Side-chain changes in a minibinder against a peptidylprolyl isomerase

The target is a peptidylprolyl isomerase from Dikarya.

Target sequence: MRLASILTVLTAAITMSAASTTTTTTDGLVIEVLKAVESDRRTVNGDSIKVHYRGTLASNGQKFDASYDRNAPLGFTLGEGQVIKGWEQGLVGMAIGEKRKLTIPPKLAYGDRGIGPIPGGATLVFETELMEISKSEL

Starting binder sequence: PPVSEEVEEEVLEVVEEFAEAVERGDFSEEVKERFARRFLEIAEENGVDFEELVEAIEELAFYKIPVPVLIKLLRIVEEEYEELEAQ

In silico complex, binder last:
Amino acid sequence: MRLASILTVLTAAITMSAASTTTTTTDGLVIEVLKAVESDRRTVNGDSIKVHYRGTLASNGQKFDASYDRNAPLGFTLGEGQVIKGWEQGLVGMAIGEKRKLTIPPKLAYGDRGIGPIPGGATLVFETELMEISKSEL
Amino acid sequence: PPVSEEVEEEVLEVVEEFAEAVERGDFSEEVKERFARRFLEIAEENGVDFEELVEAIEELAFYKIPVPVLIKLLRIVEEEYEELEAQ
């Protein structure tokens, strides 16, 4: 019986829970888990989900959009191309109440074209919070 | 140069209808294609070129439609326009 092995497991679990999980995809999407949630129910493609978000420019931190300003999360079906590619990739595997920071390179957002206060070639940052998962039935 | 006030009102009406569709979760690719065609019909009927149309949509829609959705809508408007030009 190794008491040190039991203590090591507990310490590792606490350490993993305290550290931010950051993943960078081959397309350059950066996914950082800001608030982890333990759950058996996590998003998969085909799920209808509701997400609160706050969008800012990576270059200067300026806000360009927030669902909180409308008092309503955005609802959509994941994996059907209803939103930009960076969201489609970055919102898979989320639990209800989980928060993620998505840093989205231009090719996964609007590319070289600007829109309103968003300049062409912008990297976009979205802080997201998963509010609801429901069946993909319409 | 900006489009006429009458064209702006027509574009705004379509933008507002789409924003309501987004609130209902009704913005599949087919729905977005239908709205894209309505925007392009406004441009054709009023002699507005593609770039003028896109600028009007962007100006009128930016704070009304979630940006992750608006970007997809504008790409579909461009794709529908390119298909019409290729035929």

All structures and binding effects described here are computed, and none has been measured.

The interface after binder changes Glu58→Lys + Tyr63→Lys + Leu70→Ala is predicted to be far less stable than in the starting design, which remains the incumbent. In helix 3, Glu58 forms a salt bridge with target Arg113, whereas Lys58 brings a like charge and hydrogen-bonds to the backbone of target Gly114. In helix 4, Ala70 scarcely reaches target Ile115, against which leucine rests. Loop residue 63 loses its light contact with target Phe64 and Pro117. Lost charge pairing and lost nonpolar contact may both contribute.

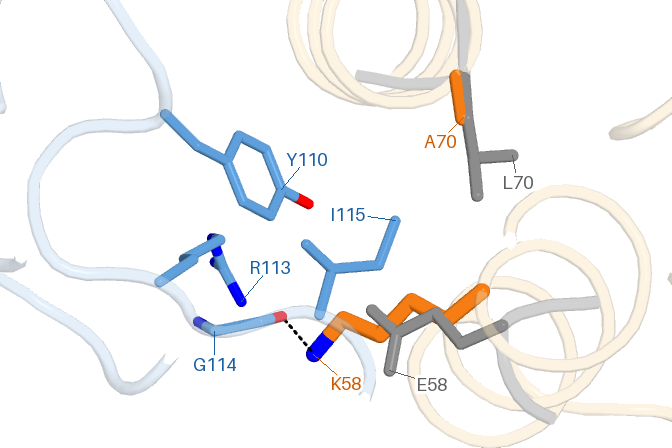
Glu58→Lys + Leu70→Ala near target Arg113, Gly114 and Ile115, with old side chains gray, new ones orange and target residues blue. Dashes in these pictures mark polar contacts in a single prediction; only those that persist from model to model count as bonds in the text.

Lys32→Arg + Phe62→Tyr + Pro68→Lys is computed to be strongly unfavorable, and the variant cannot be placed reliably on the target. In the incumbent, Pro68 of helix 4 sits among target Val83, Trp87 and Phe126 and shares a backbone hydrogen bond with target Ile84. A charged lysine probably suits this nonpolar pocket poorly, although its effect is not separated from the other two changes.

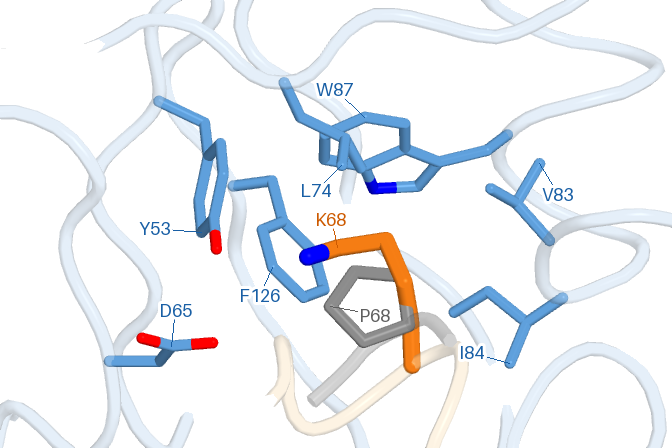
Pro68→Lys with target Tyr53, Val83, Ile84, Trp87 and Phe126.

With Lys72→Arg + Arg75→Glu, predicted binding moves upward, and this variant becomes the incumbent. Both positions lie in helix 4. Lys72 rests against target Val83 and Ile84, while Arg72 lies along target Gln82 and Val83 and hydrogen-bonds to the backbone of target Gly81. Glu75 stays against target Tyr110 but gives up a hydrogen bond to the backbone of target Ala109. Arginine is well suited to bonding with exposed loop carbonyls, but the gain belongs to the pair.

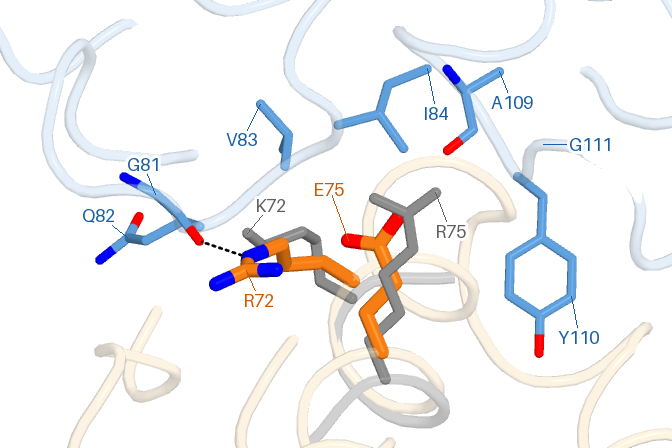
Lys72→Arg + Arg75→Glu with target Gly81, Gln82, Val83, Ala109 and Tyr110.

In silico, Phe27→Trp + Leu70→Val should lower affinity sharply. Loop residue Phe27 contacts target Phe76 and Gln82, and the larger tryptophan keeps only the latter. Val70 still meets target Ile115, and Arg72 adds contact with target Gly81. The indole may fit poorly, or the shorter, β-branched valine may support helix 4 less well than leucine.

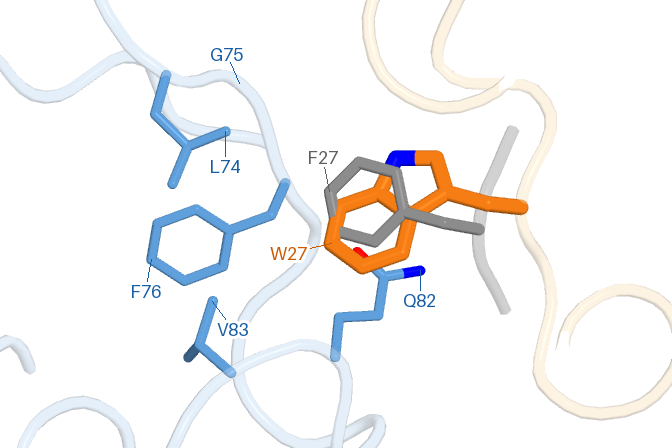
Phe27→Trp with target Gly75, Phe76 and Gln82.

The variant Ser28→Leu + Glu41→Arg gives roughly equal predicted affinity and is not retained. In the binder loop, Ser28 only grazes target Gln82, whereas leucine lies against target Glu80 and Gln82. Position 41 in helix 2 has no lasting contact in either form. Added contact with these polar target residues brings no evident benefit here.

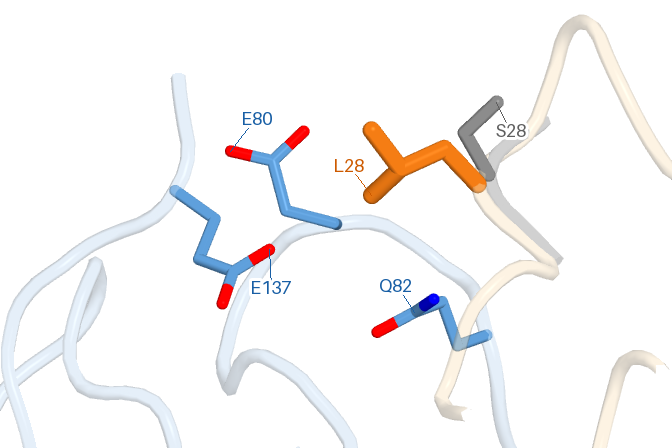
Ser28→Leu with target Glu80, Gln82 and Glu137.

There is reason to expect that Phe27→Pro + Phe62→Trp + Leu74→Thr makes binding much weaker. Pro27 loses target Phe76 and hardly reaches target Gln82. In helix 3, Trp62 keeps target Ile115, Pro117 and Ile118 but loses target Phe64 and Gly116. In helix 4, the small, polar Thr74 largely withdraws from target Tyr110, and Glu75 loses that ring too. A new hydrogen bond from Glu58 to the same tyrosine apparently cannot offset thinner packing at several sites.

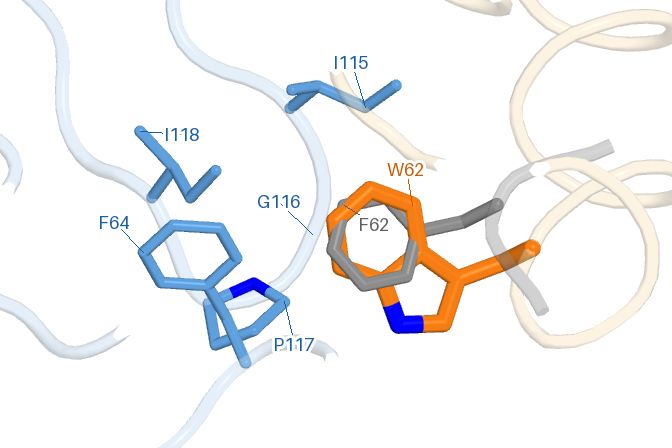
Phe62→Trp with target Phe64, Ile115, Gly116, Pro117 and Ile118.

The modelled interface after Phe50→Leu + Phe62→His + Glu78→Ala is far less stable. Phe62 spans target Phe64 and the target loop from Ile115 to Ile118, whereas histidine retains only target Pro117. Position 50 stays clear of the target, and Ala78 gains just a glancing contact with target Arg113. A polar ring on a nonpolar patch is the likeliest cause, though it is not tested alone.

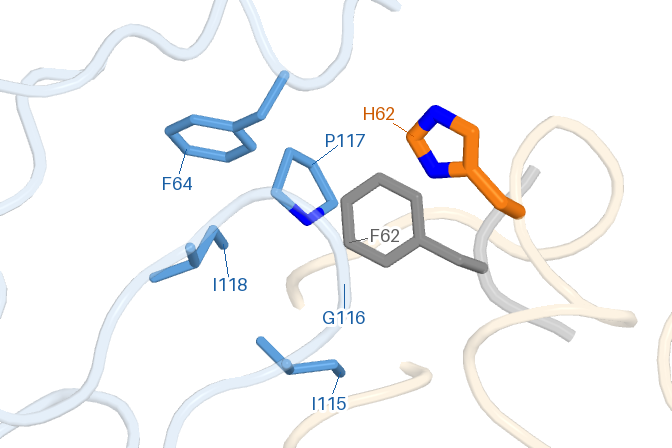
Phe62→His with target Phe64, Ile115, Pro117 and Ile118.

Leu70→Met + Ile71→Leu is unfavorable for predicted binding. Met70 keeps the contact with target Ile115, and Leu71 keeps target Ile84 and Tyr110 while also reaching target Ile115. The neighboring Arg72, however, loses its hydrogen bond to target Gly81. Even conservative changes of shape may alter how helix 4 is seated.

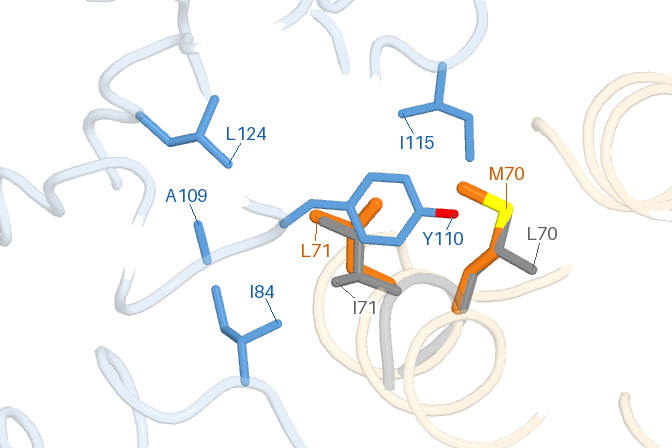
Leu70→Met + Ile71→Leu with target Ile84, Tyr110 and Ile115.

For Ser28→Leu + Glu29→Lys + Lys32→Ile, the direction of predicted binding is upward, and all three changes enter the incumbent. Their own contacts are faint: Leu28 with target Thr77, Gln82 and Leu138, Lys29 with target Glu80 and Gln82, and Ile32 with target Gly81 and Gln82. The hydrogen bond from Lys32 to target Gly81 disappears, but Phe27 gains a backbone hydrogen bond to target Gln82, and Arg72 settles against target Gly81. The benefit may therefore be indirect, perhaps helped by replacing a negative charge in helix 2 near target Glu80.

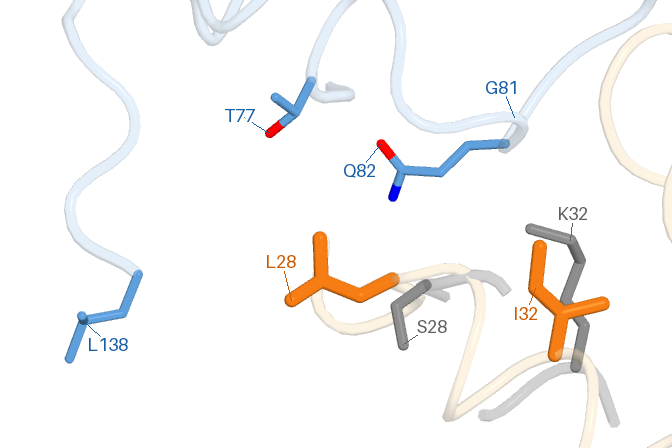
Ser28→Leu + Lys32→Ile with target Thr77, Gly81, Gln82 and Leu138.

By computation, Phe62→Tyr + Pro66→Met + Ile71→Pro should greatly lower affinity, and no dependable bound arrangement emerges. In the incumbent, Phe62 meets target Ile115 and Pro117, loop residue Pro66 meets target Leu74, and Ile71 meets target Ile84 and Tyr110. Proline lacks a backbone amide hydrogen and could distort helix 4 at position 71. Tyr62 also appears in the earlier variant that could not be placed, so it too is suspect.

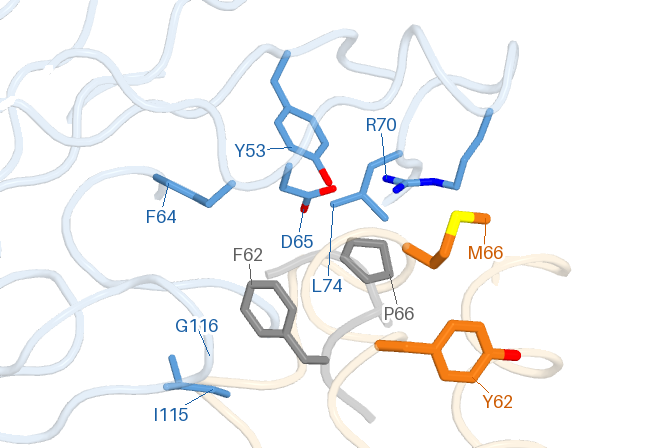
Phe62→Tyr + Pro66→Met, with the variant overlaid on the earlier design's pose, near target Phe64, Leu74 and Ile115.

The variant Glu58→Ile + Leu70→Phe is near parity in predicted affinity, and the incumbent stands. Glu58, which in this incumbent hydrogen-bonds to target Tyr110, gives way to a side chain that cannot, but both new residues contact target Ile115. Either that bond is dispensable or the nonpolar replacements compensate for it.

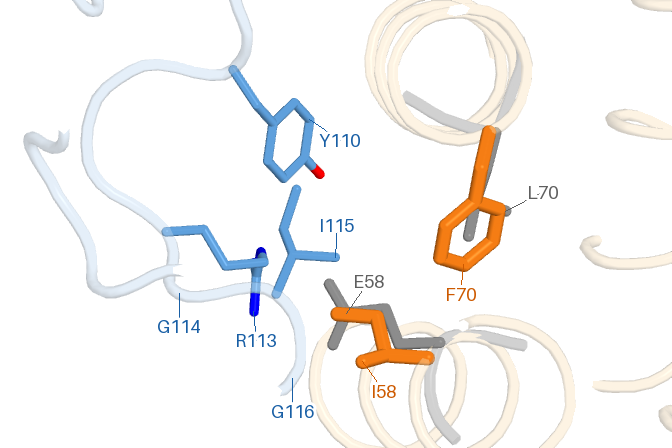
Glu58→Ile + Leu70→Phe with target Tyr110, Arg113 and Ile115.

Leu84→Glu + Glu85→Gln is expected to make binding neither appreciably stronger nor weaker, and is not kept. Both binder positions lie at the far end of helix 4 and make no persistent contact with the target before or after.

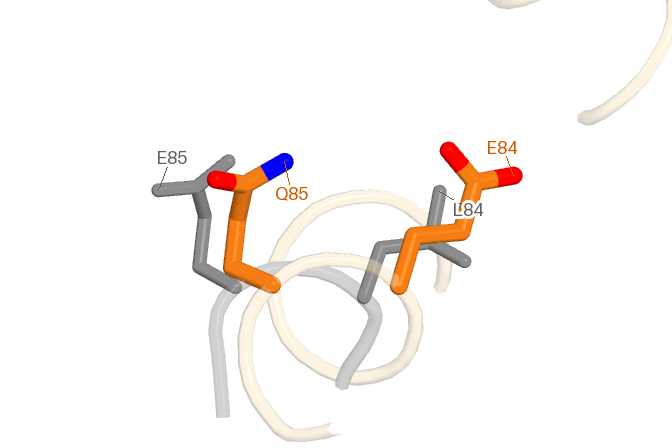
Leu84→Glu + Glu85→Gln, with no target residue near enough to draw.

After the reversions Leu28→Ser + Arg72→Lys, the modelled interface is plausibly as stable as before, and the incumbent is unchanged. Ser28 only brushes target Gln82. Lys72 loses the hydrogen bond to target Gly81 but still lies along target Gly81, Gln82 and Val83. Neither that bond nor Leu28 appears essential in this background, although each arrived with an improvement.

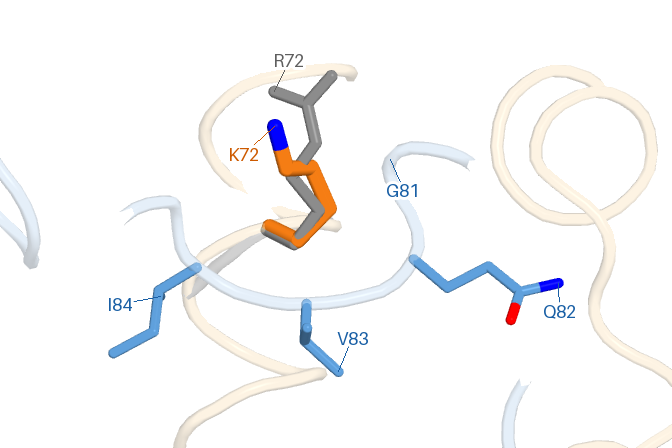
Arg72→Lys with target Gly81, Gln82, Val83 and Ile84.

The computed effect of Leu28→Met + Glu51→Leu + Arg72→Leu on binding is unfavorable. Met28 gains contact with target Glu80 and Gln82, but Leu51 in helix 3 cannot keep the salt bridge to target Arg113. Leu72 retains target Gln82 and Val83 while losing both the hydrogen bond and the packing with target Gly81. Since lysine is tolerated at 72, length or positive charge may matter there, although the lost salt bridge could contribute.

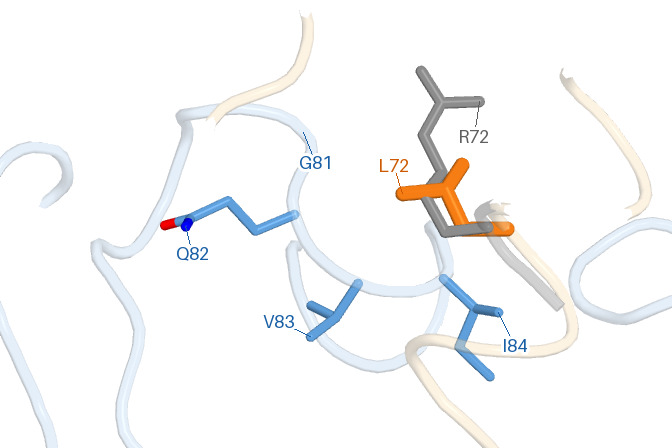
Arg72→Leu with target Gly81, Gln82, Val83 and Ile84.

With Glu9→Arg + Phe27→Pro + Leu74→Val, predicted binding moves downward. Position 9 in helix 1 stays out of the interface. Pro27 gives up target Phe76 and Gln82, including the backbone hydrogen bond, while the shorter Val74 still reaches target Tyr110. Added contacts of Leu28 with target Gln82 and of Phe62 with target Gly116 do not make up the difference. The most visible loss is at 27, but visibility alone does not establish cause.

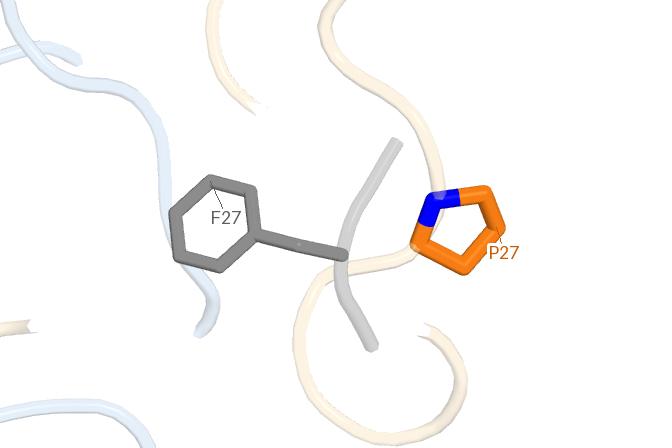
Phe27→Pro, with the old binder overlaid on the new pose and no target residue near enough to draw.

In silico, Phe27→Pro + Ile32→Met should leave affinity about the same, and the variant is not adopted. Pro27 again leaves the target, while Met32 makes fuller contact with target Gln82 than isoleucine does. Either methionine compensates or Phe27 matters less than its contacts suggest. The latter would point to shortening of binder Leu74, which both earlier Pro27 variants share.

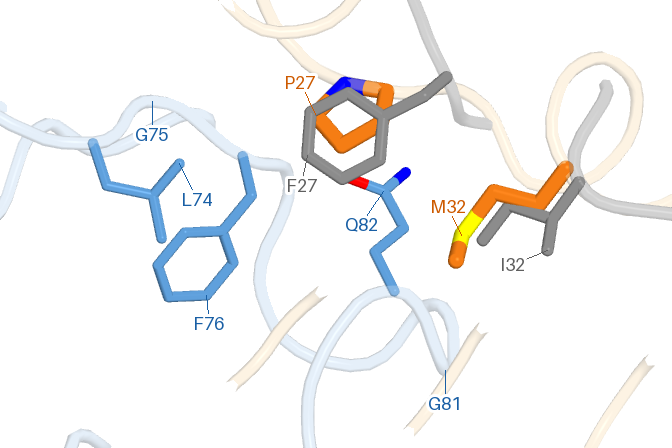
Phe27→Pro + Ile32→Met with target Phe76, Gly81 and Gln82.

The variant Glu51→Tyr + Phe62→Ile gives approximate parity in predicted affinity and does not replace the incumbent. Tyr51 loses the salt bridge to target Arg113, and Ile62 keeps the contacts of phenylalanine with target Ile115 and Pro117. This suggests that the salt bridge is dispensable and that position 62 needs a well-fitting nonpolar group, which need not be aromatic.

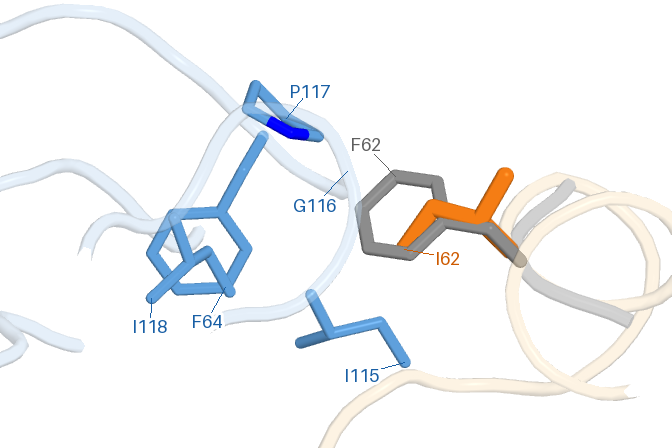
Phe62→Ile with target Phe64, Ile115 and Pro117.

The best design overall carries Ser28→Leu + Glu29→Lys + Lys32→Ile + Lys72→Arg + Arg75→Glu. It is predicted to bind better than the starting design, and its interface is modelled with confidence.

Final binder sequence: PPVSEEVEEEVLEVVEEFAEAVERGDFLKEVIERFARRFLEIAEENGVDFEELVEAIEELAFYKIPVPVLIRLLEIVEEEYEELEAQ

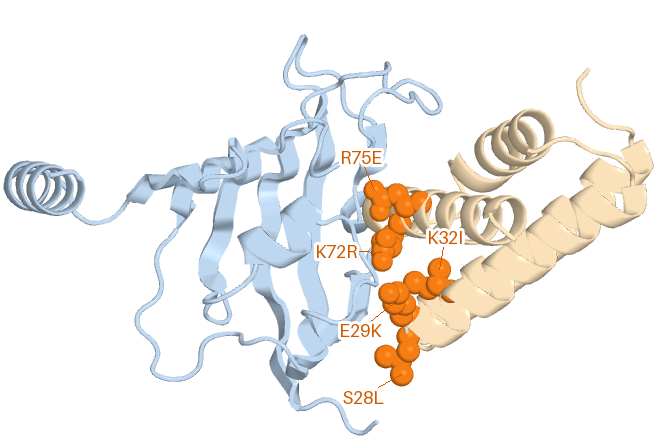
The final complex, with the target pale blue, the binder pale orange and side chains that differ from the start as orange spheres.

The predictions favor a binder with a nonpolar center at positions 66 to 71. Pro68 occupies the pocket of target Tyr53, Val83, Trp87 and Phe126, Ile71 meets target Ile84 and Tyr110, Val67 meets target Phe64, and Pro66 and Val69 cover target Leu74. The backbones of Val67 and Pro68 hydrogen-bond to target Asp65 and Ile84, respectively. The two valines are never varied, so their role rests on contacts alone.

Around this center, the predictions favor phenylalanine or isoleucine at 62 and leucine or phenylalanine at 70, both against target Ile115, with leucine at 74 against target Tyr110. Along the target loop from Glu80 to Val83, they favor arginine or lysine at 72, in a background with Lys29, Ile32 and Glu75. Phe27, Glu51 and Glu58 can each be replaced in at least one combination. Changes to avoid, with the caveat that each is tested only alongside others, are a charge at 68, proline or leucine at 71, shorter side chains at 70 or 74, histidine, tyrosine or tryptophan at 62, tryptophan at 27 and leucine at 72.